# Exploring a minibinder's interface with an ADP-ribosyltransferase

The target is an ADP-ribosyltransferase: MNGPYFHGGVDGLNPGDLLIPGQRKHHDGCPWCEARAKGEAHLGMDGPSQVEGIYFTTDRLYAKHYASLYGAGDLYRVTPVGDVQRSEEDSYDTWVAPTARVEAVVERAVRLTHKERRRLAREWEAADRRKLQELRRAR

The starting binder has 83 residues and four helices: GKTVSELREELSEAASHSGSRQMGRIAWVVVENAAEAQEEADEGGDEELESRVLEVLEAAIEAVKRGDVDAAREAKVQASDLL

Predicted starting complex, target first:
Amino acid sequence: MNGPYFHGGVDGLNPGDLLIPGQRKHHDGCPWCEARAKGEAHLGMDGPSQVEGIYFTTDRLYAKHYASLYGAGDLYRVTPVGDVQRSEEDSYDTWVAPTARVEAVVERAVRLTHKERRRLAREWEAADRRKLQELRRAR
Amino acid sequence: GKTVSELREELSEAASHSGSRQMGRIAWVVVENAAEAQEEADEGGDEELESRVLEVLEAAIEAVKRGDVDAAREAKVQASDLL
């Protein structure tokens, strides 16, 4: 396993802290968070939850994307703790572990720049196009 | 009805709350492409393009709410076609 490893997620952790799976920041006034708290929301979760874990990647921008989804989450450099498995649902080199230790805070309150957003969108469109072509060839 | 800006925000919130990493990435691309298509529609006064942007965003929001990855992929293809 070759580092450094990055995780974008919940804000407010410090070096030495452990990342706990399933922590999701509640956004006051957000209709999705409020409906979820009442058990009314259907937010794209299928069936019983998948095994919870801490996702980490060697691609810093990809991790930064995830930090930005927390509405000002943080980007951390991390060390995985416990058995590591490869994530096959990610287009970047990404793994999951039961937990991870924060080694450094790379950036607080992440927001992506316009250039970063366009770069990610283009990369993901290109990856999907390649995948669709492979599926057509496989019949 | 809701505006493009309101629908983009709603889909962005859905992406930030998705439990599926694949679904989240799909929704995110829809939001980014819809934003770009809306700028083009505004510059050209293109009401037909704006109507298509609204339809794509609504389809994506509904797919995310249901957890329907295949429907979300269809919305993503439609969003890419706006550009």

The target's site includes a patch around Trp32, a cluster of tyrosines beside the acidic Glu89 and Asp90, and a helix bearing Arg117, Trp124 and Asp128. The binder's helix 2 spans the tyrosine cluster and that helix, while helices 1 and 3 meet the Trp32 patch and helix 4 reaches Asp128.

Every structure and outcome here is predicted, with no measured binding behind it. Each step makes a few swaps in the running best, which is initially the starting binder.

## Helix 2 and its neighbours

Step 1 puts asparagine in place of Arg25, serine in place of Glu32 and aspartate in place of Glu36. Given these, the binder is predicted to bind far worse. Arg25 had paired with the target's Asp90, and the glutamates with its Arg117 and Arg118. Shorter side chains probably cannot span those gaps, and no reliable pose emerges.

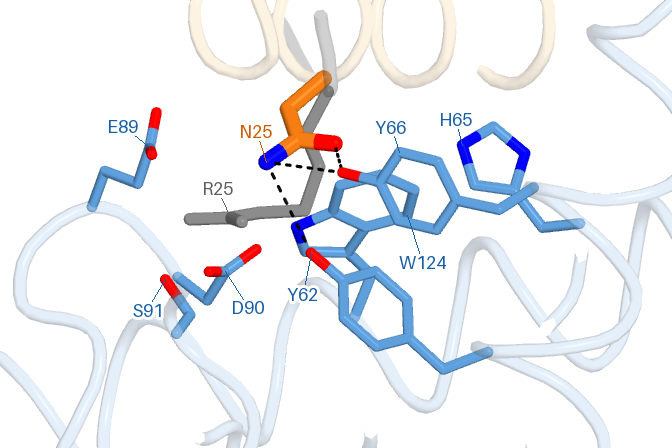
Asparagine (orange) in place of binder Arg25 (gray), with target Tyr62, Asp90 and Trp124 (blue). The close-ups each come from a single predicted structure, whose polar contacts are dashed; the discussion ignores those that don't recur across predictions.

Step 2 has methionine in place of Arg21, aspartate in place of Trp28 and tyrosine in place of Asn33. Computed binding is far weaker, and the placement is uncertain. The swaps remove a salt bridge to target Asp90, a large ring against target Trp124 and a hydrogen-bonding amide, any of which could matter.

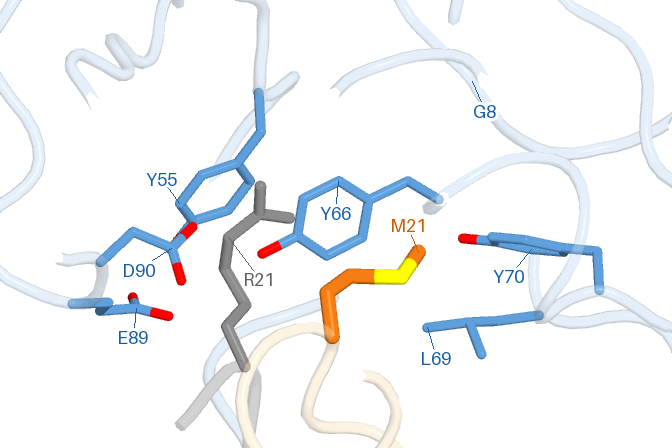
Methionine in place of binder Arg21, with target Tyr55, Tyr66 and Asp90.

Step 3 tries tyrosine in place of Arg21, serine in place of Trp28 and threonine in place of Lys65. Against the running best, the computed outcome is strongly negative. There is no dependable structure to inspect, but tyrosine lacks arginine's charge, and serine is probably too small to fill tryptophan's space.

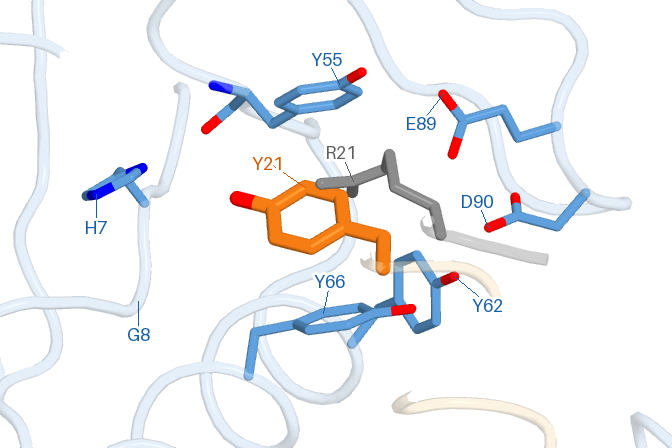
Tyrosine in place of binder Arg21, with target Tyr55, Tyr66 and Asp90.

In step 4, arginine in place of Gln22 and valine in place of Ile26 appear beneficial to predicted binding. Neither old residue had a steady contact. Arg22 now forms a salt bridge with the target's Asp46 and rests against its Glu89, while Val26 only grazes its Asp128. A positive charge between two acids is a plausible explanation, though neither swap is tested alone. Both enter the running best.

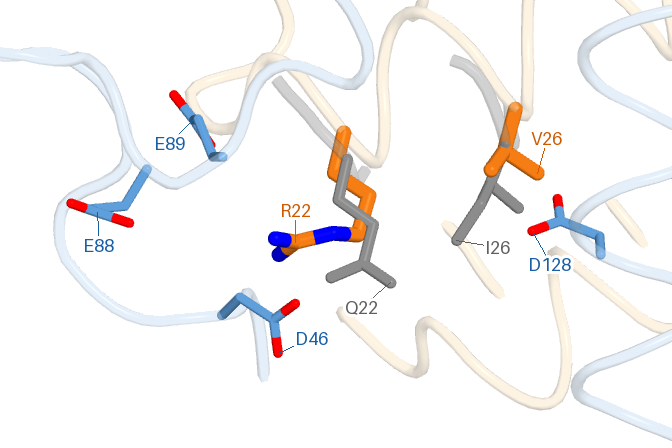
Arginine and valine in place of binder Gln22 and Ile26, with target Asp46, Glu89 and Asp128.

If the binder is given histidine in place of Gly24 and glutamate in place of Asp70, as in step 5, it is predicted to bind worse. His24 hydrogen-bonds to target His65 and meets target Leu69, while Glu70 has no lasting contact. However, the binder shifts, and its Arg25 loses a hydrogen bond to target Tyr62. A ring where there was no side chain may push helix 2 out of position.

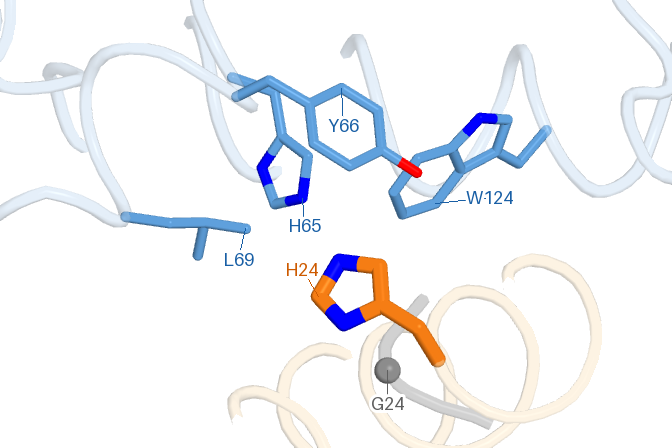
Histidine in place of binder Gly24, with target His65 and Leu69.

Step 6 puts glutamate in place of Arg21, lysine in place of Arg25 and tyrosine in place of Asp70. The computation gives much weaker binding and no trustworthy pose. Both arginines had paired with target Asp90, which a glutamate would be expected to repel.

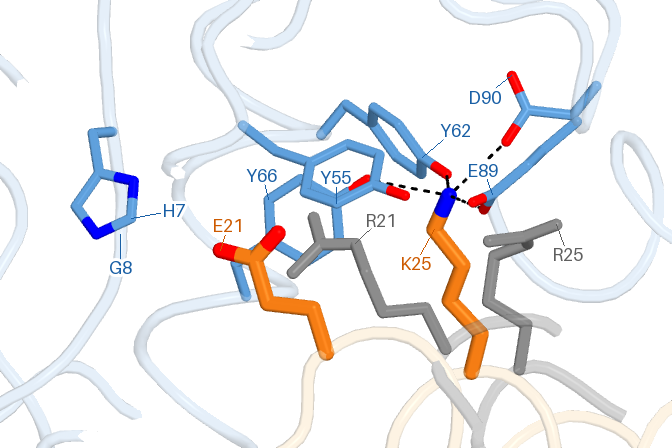
Glutamate and lysine in place of binder Arg21 and Arg25, with target Tyr62, Glu89 and Asp90.

Step 7 has tyrosine in place of His17, serine in place of Arg21 and lysine in place of Arg25. It computes as far worse than the running best, with no clear placement. His17 had hydrogen-bonded to target His27. Lysine keeps a positive charge, but neither it nor serine has arginine's flat guanidinium group, which suits both the target's tyrosine rings and its Asp90.

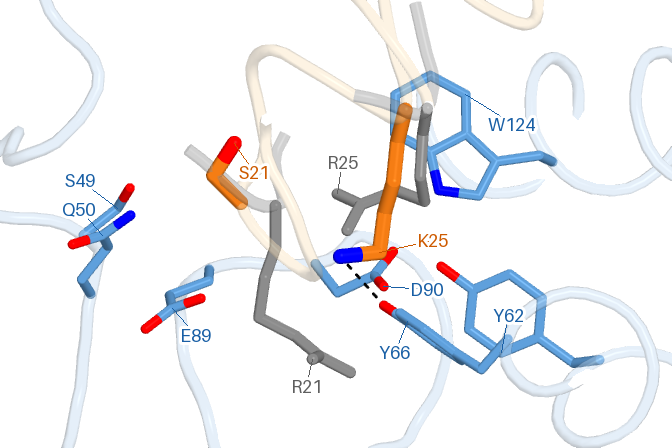
Serine and lysine in place of binder Arg21 and Arg25, with target Tyr62, Tyr66 and Asp90.

## Along the target's Trp124 helix

In step 8, arginine in place of Glu32, alanine in place of Glu36 and arginine in place of Asp81 appear highly detrimental to predicted binding. The old acids had engaged the target's Arg117, His114 and Arg129, respectively. The new pose is unreliable, plausibly because positive charges would now face target arginines.

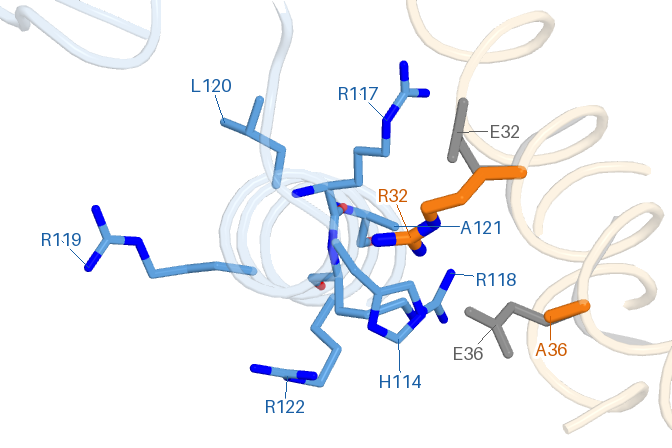
Arginine and alanine in place of binder Glu32 and Glu36, laid onto the earlier pose, with target His114, Arg117 and Arg118.

Step 9 tries tyrosine in place of Ser20, asparagine in place of Trp28 and asparagine in place of Asp70. This binder is expected to bind far worse, and it cannot be placed with confidence. Trp28 had nestled among the target's His65, Leu112, Arg117, Leu120 and Trp124. A small polar amide probably covers that surface poorly, though the bulky tyrosine in the binder's loop may also interfere.

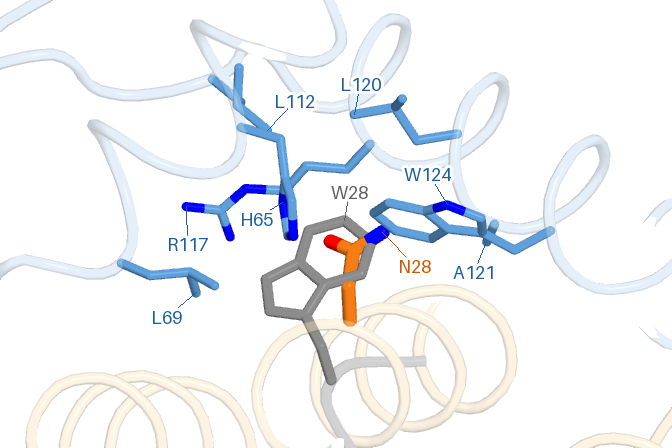
Asparagine in place of binder Trp28, with target His65, Leu120 and Trp124.

Step 10 puts lysine in place of Glu13, alanine in place of Arg22 and lysine in place of Ser80. Computed binding is far weaker. Lys80 gains a salt bridge to target Glu125 and Lys13 brushes target Trp32, but Ala22 gives up the bridge to target Asp46. This fits the idea that Arg22 is valuable, and shows that a new salt bridge need not offset a lost one.

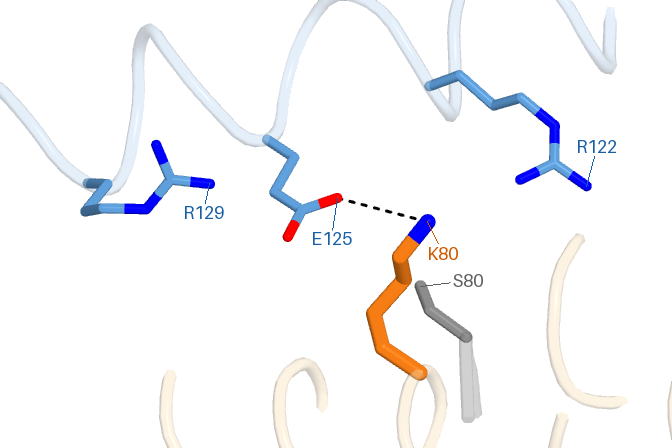
Lysine in place of binder Ser80, with target Arg122, Glu125 and Arg129.

## Helix 4 and the acidic loops

Step 11 has arginine in place of Val69 and asparagine in place of Ser80. Relative to the running best, the computed outcome is negative. Val69 had rested against target Asp46, yet arginine finds no steady partner there despite its complementary charge. Asn80 only skims target Glu125, so helix 4 seems to fit less closely.

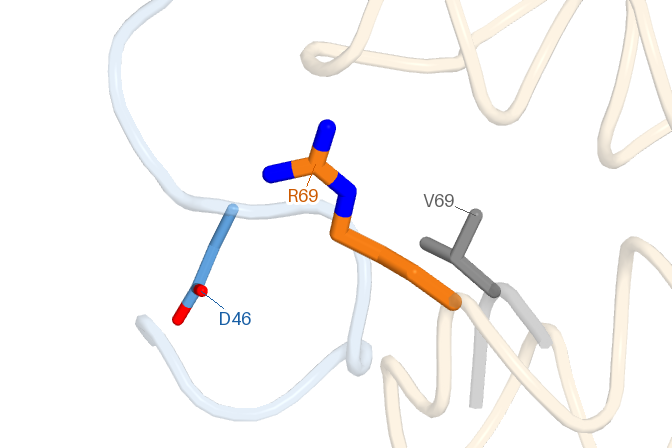
Arginine in place of binder Val69, with target Asp46.

In step 12, proline in place of Arg25, leucine in place of Asp70 and methionine in place of Lys76 appear detrimental to modelled binding. Salt bridges to the target's Asp90 and Asp128 disappear, and the pose shifts. Pro25 and Met76 both touch target Trp124, while the binder's Trp28 loses hold of it. Proline may also strain helix 2, although this complex does survive without Arg25.

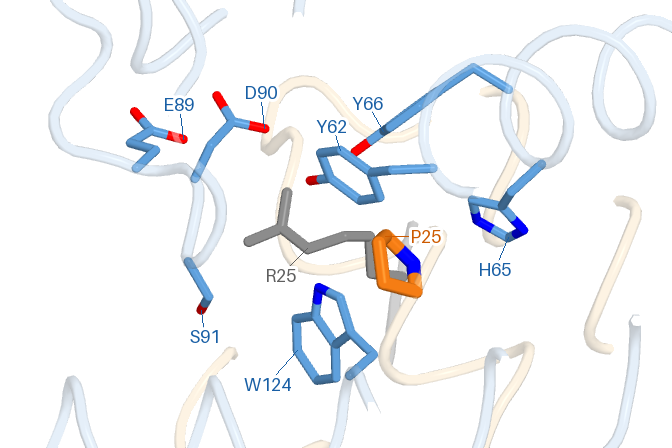
Proline in place of binder Arg25, with target Tyr66, Asp90 and Trp124.

Step 13 gives the binder histidine in place of Arg21, aspartate in place of Glu32 and threonine in place of Glu36. It is predicted to bind far worse, and no convincing pose results. Histidine is short and mostly neutral, so probably a poor partner for target Asp90, and aspartate may fall short of target Arg117.

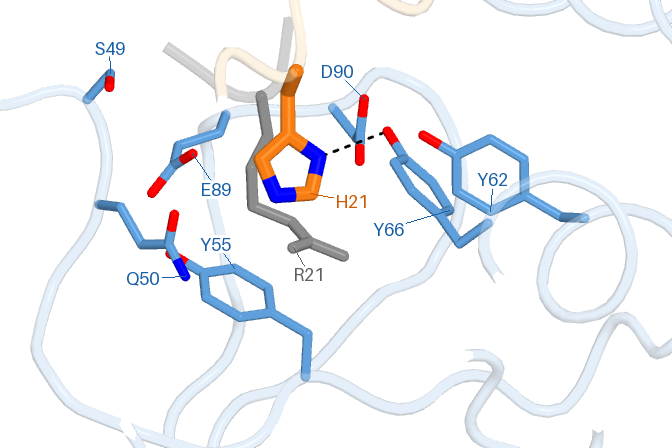
Histidine in place of binder Arg21, with target Tyr55, Tyr66 and Asp90.

## The Trp32 patch, the binder's loop and the tyrosine cluster

Step 14 puts glutamine in place of Glu13, lysine in place of Gly19 and glutamine in place of Arg66. Computed binding is tighter. Gln13 gains contact with target Cys30, the binder's Glu10 and Ala14 settle against target Trp32, and Gln66 stays peripheral. Lys19 trades a backbone hydrogen bond with target Ser49 for one with target Met45, and lies against the target's Arg36, Asp46 and Gln50. The closer fit apparently outweighs the like charge of Arg36. All three swaps carry forward.

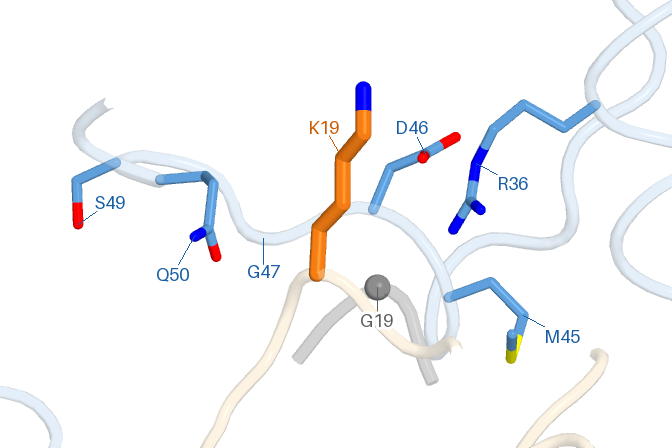
Lysine in place of binder Gly19, with target Arg36, Met45 and Asp46.

Step 15 tries isoleucine in place of Arg21 and tyrosine in place of Arg73. Against the running best, the prediction is strongly negative. Ile21 keeps only the contact with target Tyr55, and Tyr73 scarcely reaches target Asp128. The salt bridges these positions made to Asp90 and Asp128 are gone, and neutral bulk seems a poor substitute.

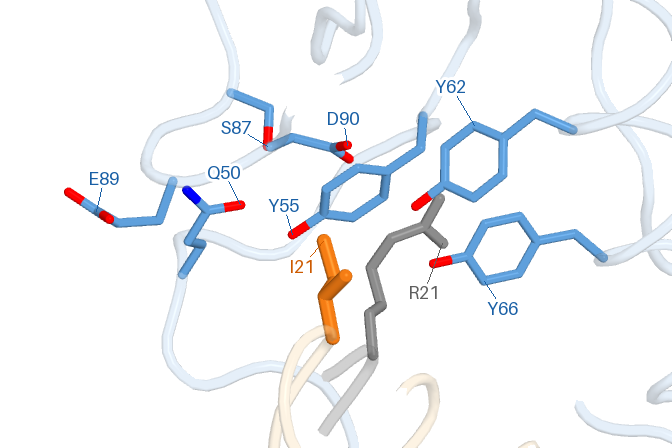
Isoleucine in place of binder Arg21, with target Tyr55, Glu89 and Asp90.

In step 16, threonine in place of Ser18, glutamate in place of Asp70 and methionine in place of Lys76 appear beneficial to predicted binding. Thr18 keeps serine's contacts with the target's Gly44 and Met45. Glu70 leans on target Leu135, and Met76 on the target's Glu125 and Asp128, at the cost of salt bridges to its Arg139 and Asp128. These contacts do not clearly explain the gain, and both Glu70 and Met76 appeared earlier in losing combinations. The three swaps join the running best.

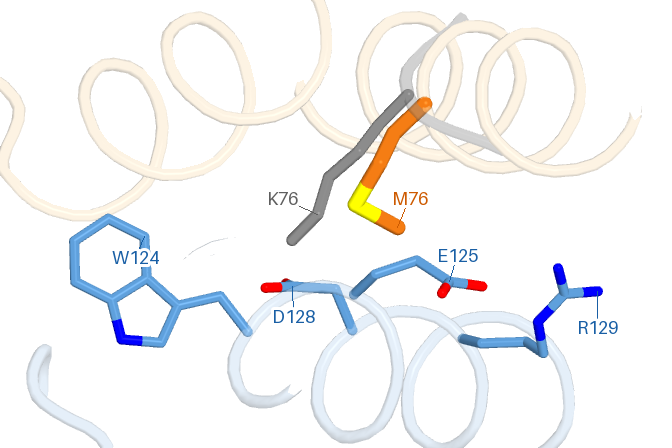
Methionine in place of binder Lys76, with target Trp124, Glu125 and Asp128.

Step 17 has serine in place of Thr18, serine in place of Glu36 and alanine in place of Lys65. With these, the binder is predicted to bind worse. Lys65 had lain against the target's Trp32 and His42, whereas alanine hardly reaches Trp32. Position 18 lets go of the target's Gly44 and Met45, and position 36 remains marginal. Since Ser18 held those contacts before, their loss may reflect a wider loosening of this patch.

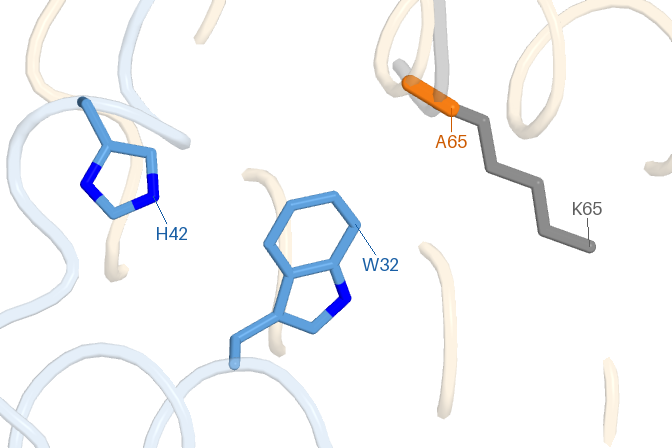
Alanine in place of binder Lys65, with target Trp32 and His42.

Step 18 puts methionine in place of Ser16, histidine in place of Arg21 and glutamate in place of Met76. The computed result is much weaker binding, with the pose in doubt. Arg21's pairing with target Asp90 is removed, and Glu76 would bring negative charge beside the target's Glu125 and Asp128. Met16 might also crowd target Leu69.

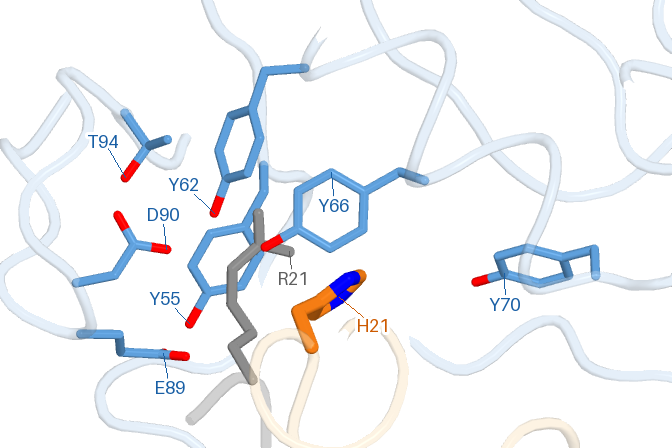
Histidine in place of binder Arg21, with target Tyr55, Glu89 and Asp90.

Step 19 tries glutamate in place of Arg21 and isoleucine in place of Val64. Compared with the running best, the computed outcome is strongly negative, with no reliable placement. Charge reversal beside the target's Glu89 and Asp90 is the likelier cause, though a larger residue could disturb Val64's fit against the target's Trp32, Gly44 and Met45.

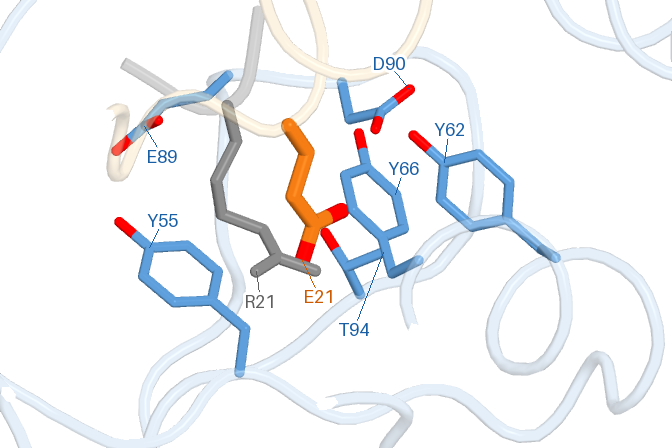
Glutamate in place of binder Arg21, with target Tyr66, Glu89 and Asp90.

## The whole interface

The best design comes from step 16. It carries the swaps of steps 4, 14 and 16, and is predicted to bind far better than the start, with a confidently modelled interface.

Its sequence is: GKTVSELREELSQAASHTKSRRMGRVAWVVVENAAEAQEEADEGGDEELESRVLEVLEAAIEAVKQGDVEAAREAMVQASDLL

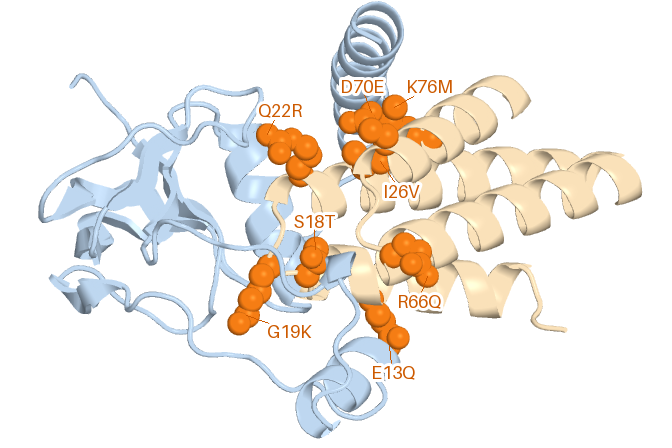
The final complex, with the target pale blue, the binder pale orange and side chains that differ from the start as orange spheres.

The predictions favor arginines on helix 2 facing the target's acids: Arg21 and Arg25 among the tyrosines at Asp90, and Arg22 beside Asp46. Further along, they favor a large aromatic residue, Trp28, against target Trp124, and an acid, Glu32, opposite target Arg117. Every variant lacking Arg21 or Trp28 is predicted to bind far worse, though each carries other swaps too.

Around this core, the predictions favor close packing of helices 1 and 3 against target Trp32, including Val64 and the long side chain of Lys65. They also favor a loop, here Thr18 and Lys19, that hydrogen-bonds to the backbone of the target's Gly44 and Met45. On helix 4, the preferred design pairs Arg73 and Asp81 with the target's Asp128 and Arg129, and accepts methionine at position 76.

By the same predictions, it is best to avoid shortening the central side chains, adding bulk at binder Gly24, or reversing the charges that face the target's Asp90, Arg117 and Arg129.